Biochemist: The target is an IrrE N-terminal-like domain-containing protein from Ammonifex, possibly just one domain of it: MLAERIRACVEGVISIYGLVHPEELAERLGLTVVEVRDSLKAVRGAFICKKGLKLVCIDANLPTLHRHAAVLHECGHYLLHPGENRFFIESRTFLPSGRKELEATLFALFYLVEWNRDLLERLEHNLHRFAKAHGLPLRVAEVAAAALRKSEENRKLPQKIMGGL

The starting design is a 64-residue minibinder: SDLSGKYLIMFKNKKGELVDAEIADSKEEAIEIAREYVKKNDVIAEIYKLRELSKNRAEAFRII

Co-folded model of the target and the binder:
């Protein structure tokens, strides 16, 4: 399953590099975060791997939570979409344009669920509100929520409240 | 380090959307890359100079 593969990637990344600030993860991956001082308009960020450089280009005007998600999205491209002379663009649209964009956005959301747990708790575990706070598409939140519910359903332990009898 | 003297070229379509990017080792190389790309594509090229802020962090500011 697509979501299971992406979650496994996130778990592996955390195991190897630690559960750290999104920009610290980029550094540990050997990436350089580049703040672009001119507006990228409909684009939040881009990943460029060329001439021995691995650049995570981010619109300098993004709100903090949107910046965290954008950095992680580009980390997702680095990890999930290998190749020489890579170039990927993250649009600000509400729907990812194609499978690779969906995968990178799912990577970002699954990482943020682990890293920004305080916000998730303040939003009462409402994944749609959590994704929206990071500027992530609601469709991606729906895919992530379904994957998380399926993982809970696969647990062997009873879910009944013991004291109810 | 590796960012010193480097340039980022961003190619944008008519709507102002980023559609491609390149890296150059000099301003002159960036201009030539941009010129050749614009000949083949219906885009606007923007050239940024990269400035290192700290380890693994930089900024790009537009010069053309």

Where does it sit?

Structural biologist: One binder strand pairs with the target's strand from Val33 to Arg37. Nearby binder side chains cover a hydrophobic patch that includes target Val36, Ile48 and Leu53, bordered by loops and charged residues. Every structure here is computed, and every binding outcome is a prediction drawn from it, not a measurement.

Biochemist: Each trial mutates the parent, the best design so far. Binder Ala21 touches target Ile48 and Phe87 and hydrogen-bonds to Lys50, Ala24 grazes target Lys51, and Glu59 pairs with target Arg37. Is binding worse after A21I+A24W+E59P?

Structural biologist: Yes, it is predicted to be worse, and the pose changes. Ile21 adds packing on target Lys50, but Trp24 and Pro59 find no steady partner. Proline removes a salt bridge and may distort the pairing strand, though its effect isn't isolated.

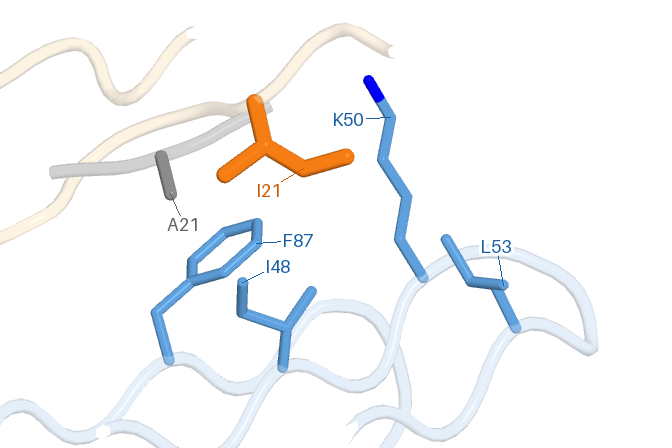
A21I, with the old side chain in gray, the new in orange, and target Ile48, Lys50, Leu53 and Phe87 in blue. Each close-up shows one of several predicted models, with close polar atoms joined by dashes; the text follows the consensus of the predictions, so the two can differ.

Biochemist: Binder Asp20 brushes target Lys50 and Phe87. Any binding benefit from D20Y?

Structural biologist: No predicted benefit, no harm. Tyr20 hydrogen-bonds to that lysine and rests on the phenylalanine, but binder Leu18 and Ala21 lose contacts, perhaps cancelling the gain.

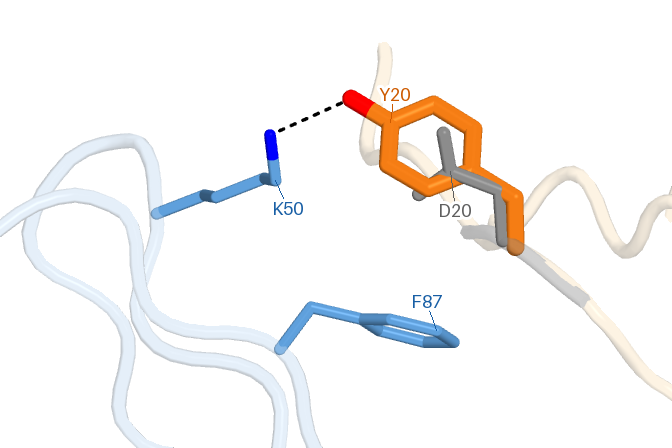
D20Y beside target Lys50 and Phe87.

Biochemist: Binder Ala60 touches target Val36 and makes backbone hydrogen bonds with Glu35 and Arg37. Estimate whether A60Q improves, impairs or maintains binding.

Structural biologist: Likely impairs, as modelled. Gln60 reaches target Val34 and Val36, but the backbone bonds disappear, as do contacts from binder Tyr48 and Arg62. The longer side chain may disturb the strand pairing.

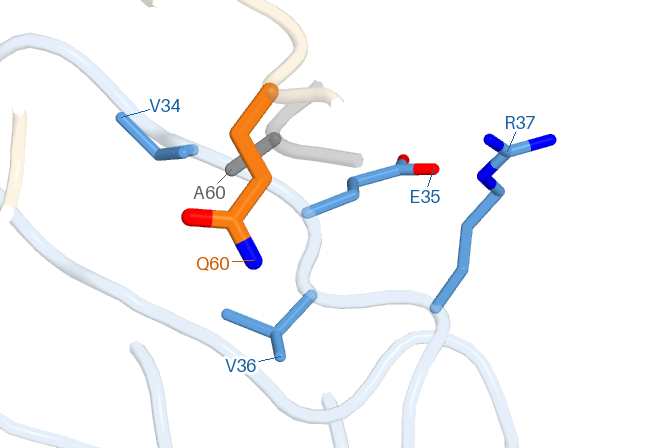
A60Q with target Val34, Glu35, Val36 and Arg37.

Biochemist: Binder Leu8 only just reaches target Ile48 and Cys57. Would binding be better or worse after L8R?

Structural biologist: Far worse, the prediction says. No reliable pose emerges, so there are no contacts to read. A bulky, charged side chain probably doesn't suit this hydrophobic patch.

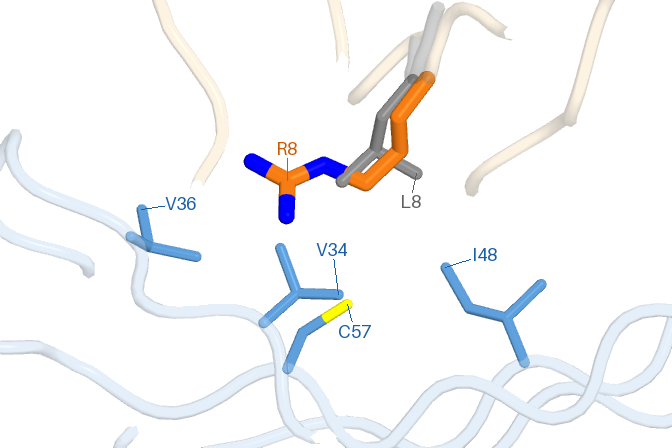
L8R near target Val34, Val36, Ile48 and Cys57.

Biochemist: Binder Ile23 nestles among target Ile48, Lys50, Lys51, Leu53 and Leu55. Does I23V tend to improve or spoil binding?

Structural biologist: It seems to do neither in the prediction. Val23 only skims those residues, suggesting that close packing here is dispensable.

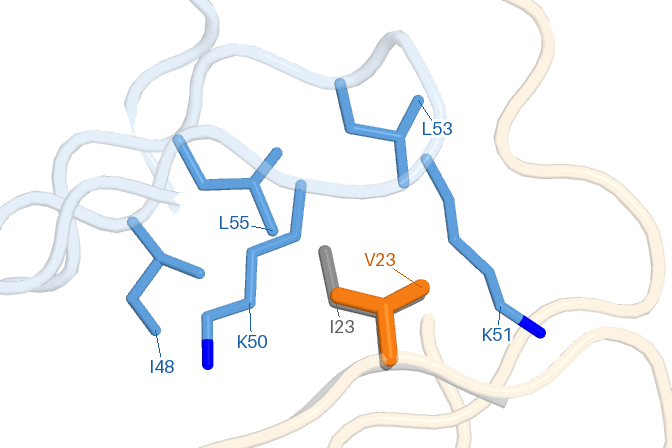
I23V among target Ile48, Lys50, Lys51, Leu53 and Leu55.

Biochemist: Back to binder Leu8, lightly touching target Ile48 and Cys57. Does L8Q give better affinity than the parent has?

Structural biologist: No, poorer predicted affinity. Gln8 lies against target Ile48, but binder Ile23 loses much of its packing. Taken with arginine, this suggests that burying a polar group here is costly even without a charge.

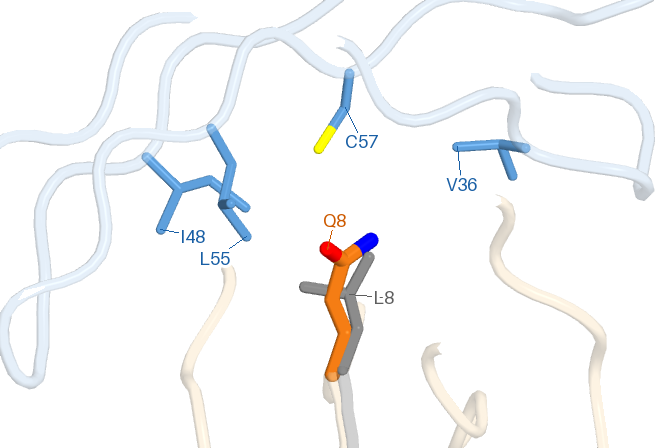
L8Q near target Val36, Ile48, Leu55 and Cys57.

Biochemist: Binder Val19 grazes target Phe87 and Ile89, Glu29 pairs with target Lys51, and Arg57 bridges target Glu23 and Glu35, close to Arg67. Is binding worse after V19N+E29K+R57K?

Structural biologist: No, it is predicted to be about the same. Asn19 stays marginal, Lys57 keeps only the bridge to target Glu23, and target Lys51 loses its salt bridges. Less repulsion from target Arg67 may compensate.

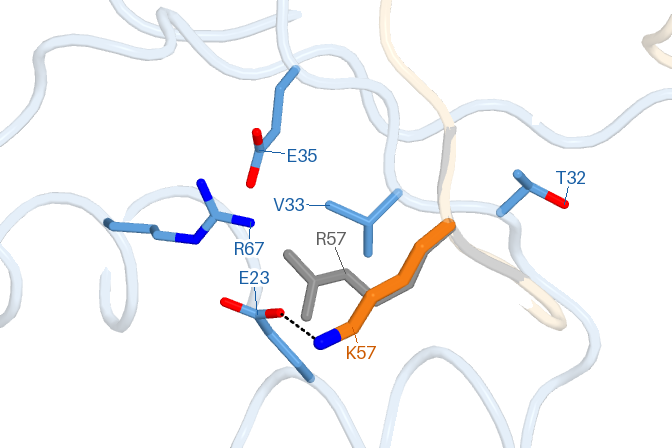
R57K with target Glu23, Glu35 and Arg67.

Biochemist: Binder Lys12 hydrogen-bonds to the backbone of target Ser39. Any binding benefit from K12F?

Structural biologist: Yes, a predicted benefit, so this becomes the parent. Phe12 leans on target Lys41, and binder Met10 reaches target Cys57. The ring probably suits the lysine's hydrocarbon stem, and binder Glu46 also escapes the like charge of target Asp38.

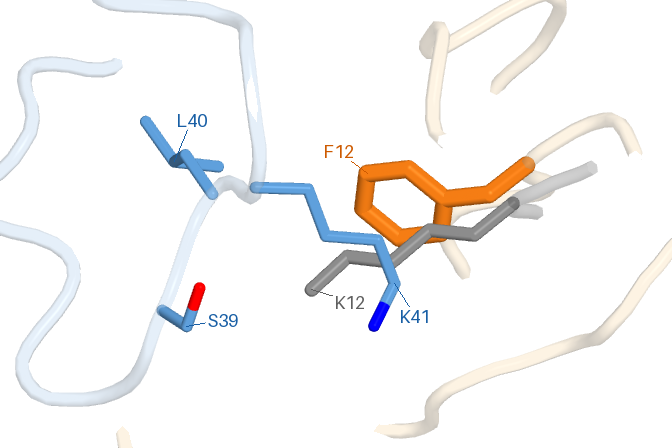
K12F beside target Ser39, Leu40 and Lys41.

Biochemist: Binder Leu8 still skims target Ile48 and Cys57. Estimate whether L8I improves, impairs or maintains binding.

Structural biologist: It is expected to maintain it. Ile8 meets target Leu55, and binder Leu50 settles on target Val34. Staying hydrophobic appears to matter more here than the exact branching.

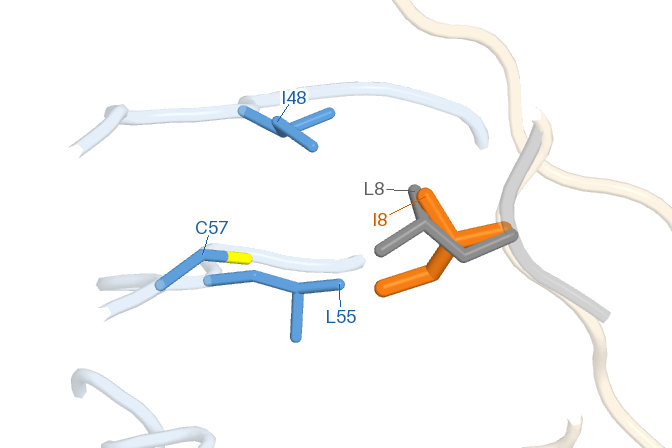
L8I with target Ile48, Leu55 and Cys57.

Biochemist: Binder Ala21 sits on target Ile48 and Phe87, Ala24 brushes target Lys51, and Ala60 pairs with the target strand while touching Val36. Better or worse binding after A21M+A24W+A60Y?

Structural biologist: Worse, according to the prediction. Yet Met21 reaches target Ala46, Cys57 and Phe88, Trp24 covers target Lys51, and Tyr60 meets target Val34 with its backbone bonds intact. Binder Met10 leaves target Cys57 and binder Glu29 loses its salt bridge, but the contacts don't clearly explain the decline.

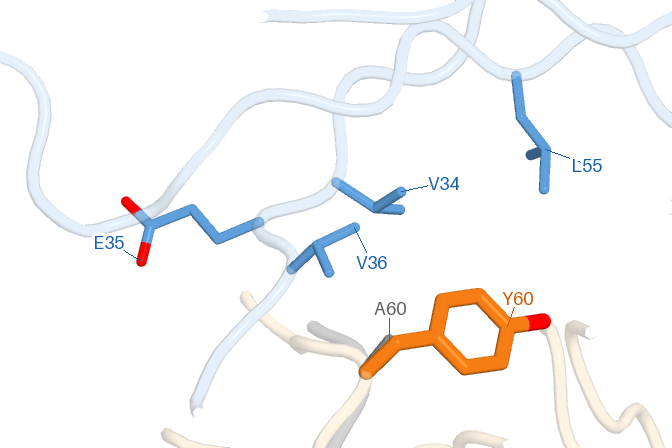
A60Y with target Val34, Glu35, Val36 and Leu55.

Biochemist: Binder Phe61 rests against target Arg37. Does F61T tend to improve or spoil binding?

Structural biologist: It tends to improve predicted binding, and is carried forward. Thr61 makes little contact, but neighbouring Arg62 gains a hydrogen bond to the backbone of target Asp38. Threonine favors strands and may help this segment align.

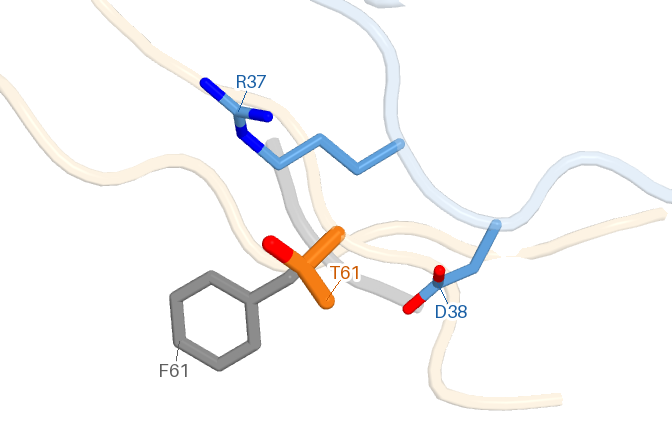
F61T beside target Arg37 and Asp38.

Biochemist: Binder Asp20 lightly touches target Phe87 and Ile89, as Ile44 does target Lys41 and Leu50 target Val34. Does D20N+I44A+L50A give better affinity than the parent has?

Structural biologist: No, poorer computed affinity. Asn20 and Ala50 lose steady contact, Ala44 stays marginal, and target Leu53 exchanges binder Leu3 for Ile23. Trimming hydrophobic side chains may weaken the interface or the binder's fold, but no single mutation can be blamed.

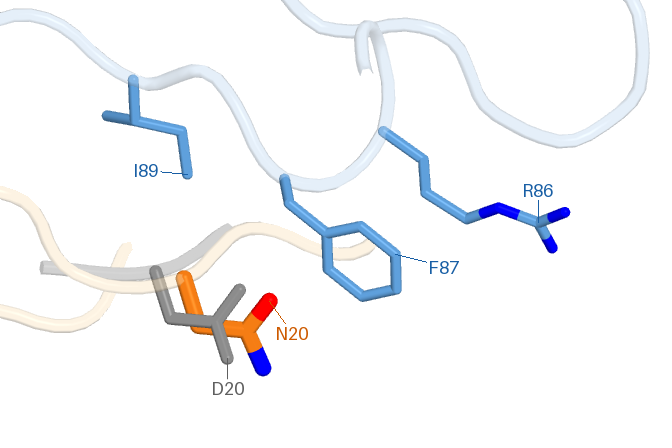
D20N near target Arg86, Phe87 and Ile89.

Biochemist: Binder Leu3 touches target Leu53, Phe12 covers target Lys41 and Val43, and Ala58 pairs with the backbone of target Val33 and Glu35. Is binding worse after L3F+F12T+A58Y?

Structural biologist: No, modelled binding is about the same. Phe3 and Tyr58 both add contact with target Thr32, while Thr12 keeps target Lys41 but loses Val43. Gains and losses may balance.

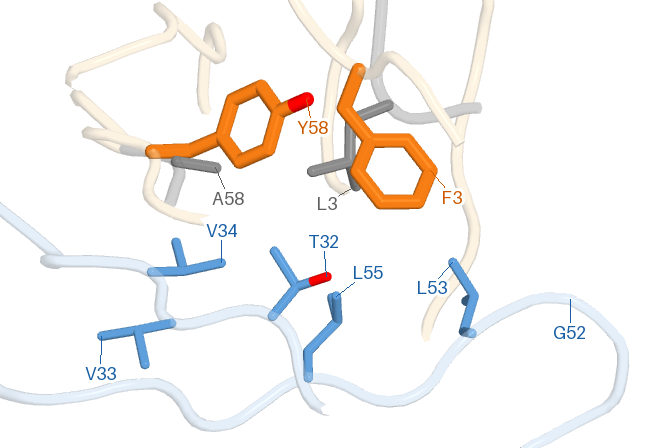
A58Y and L3F with target Thr32, Val33, Val34 and Leu53.

Biochemist: Binder Ala24 grazes target Lys51. Any binding benefit from A24Y?

Structural biologist: Neither benefit nor harm is predicted. Tyr24 hardly engages that lysine either. Binder Asp25 and Glu29 lose their salt bridges to it, again suggesting that these contribute little.

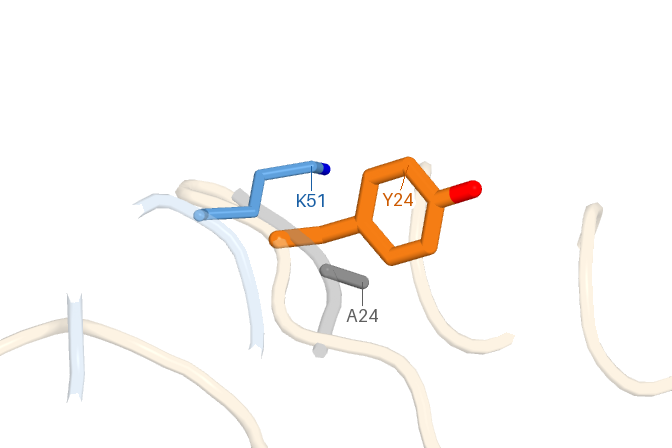
A24Y beside target Lys51.

Biochemist: Binder Leu18 skims target Val43 and Ala46, Tyr48 lies on target Val36 and hydrogen-bonds to Ser39, and Leu50 brushes target Val34. Estimate whether L18M+Y48F+L50F improves, impairs or maintains binding.

Structural biologist: It is expected to improve it, and all three join the parent. Met18 settles onto target Val43 and Ala46, Phe48 keeps its packing without the hydrogen bond, and Phe50 spans target Val34 and Leu55. Fuller hydrophobic coverage is a plausible reason, with the credit belonging to the set.

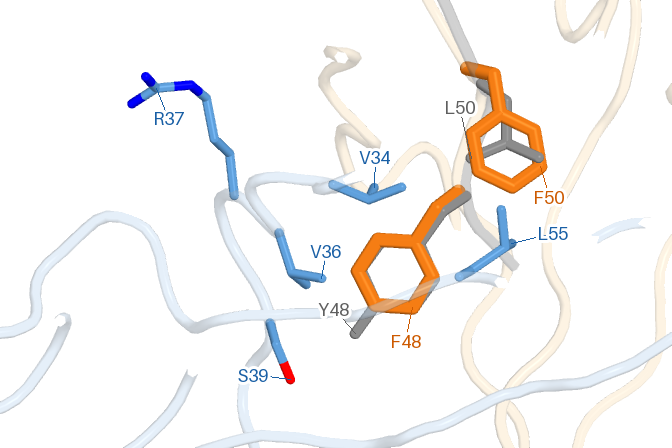
Y48F and L50F with target Val34, Val36, Ser39 and Leu55.

Biochemist: Binder Met10 touches target Val36, Glu46 hydrogen-bonds to target Ser39 and the Leu40 backbone, and Phe48 covers target Val36 and Ser39. Better or worse binding after M10W+E46Y+F48E?

Structural biologist: Far worse, as predicted here. Trp10 reaches target Leu40, Ala46, Ile48 and Cys57, but Tyr46 has no steady partner, and Glu48 sits near the like charge of target Asp38. Repulsion, lost packing and lost hydrogen bonds could all contribute.

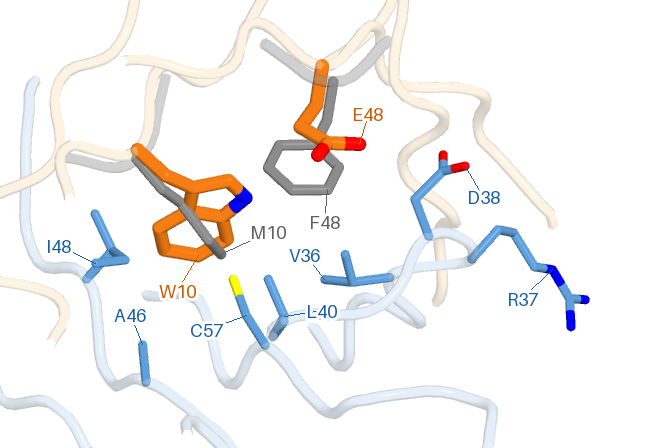
M10W and F48E with target Val36, Asp38, Leu40, Ala46, Ile48 and Cys57.

Biochemist: Which design is best overall?

Structural biologist: The one carrying K12F+L18M+Y48F+L50F+F61T, predicted to bind far better than the start, with a confidently modelled interface: SDLSGKYLIMFFNKKGEMVDAEIADSKEEAIEIAREYVKKNDVIAEIFKFRELSKNRAEATRII

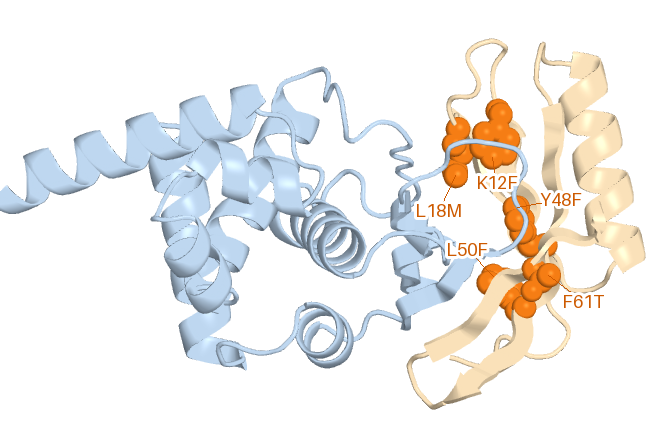
The final complex, with the target pale blue, the binder pale orange and the changed side chains as orange spheres.

Biochemist: So what does this target want from a binder?

Structural biologist: The predictions favor backbone pairing along target Val33 to Arg37, through binder positions 56, 58, 60 and 62, with alanine at 60 and threonine at 61. Alongside, they favor hydrophobic cover: Phe12 on target Lys41 and Val43, leucine or isoleucine at binder position 8, and, as a set, Met18, Phe48 and Phe50 over target Val43, Val36 and Val34. Binder Glu46 supplies hydrogen bonds to the loop at target Ser39, while salt bridges to target Lys51 look optional.

They disfavor polar or charged residues at binder position 8 and glutamine at 60. On the weaker evidence of combined mutations, they also discourage proline at 59, an acid at 48, enlarging Ala21 and trimming positions 44 and 50. Added contacts alone don't ensure better predicted binding.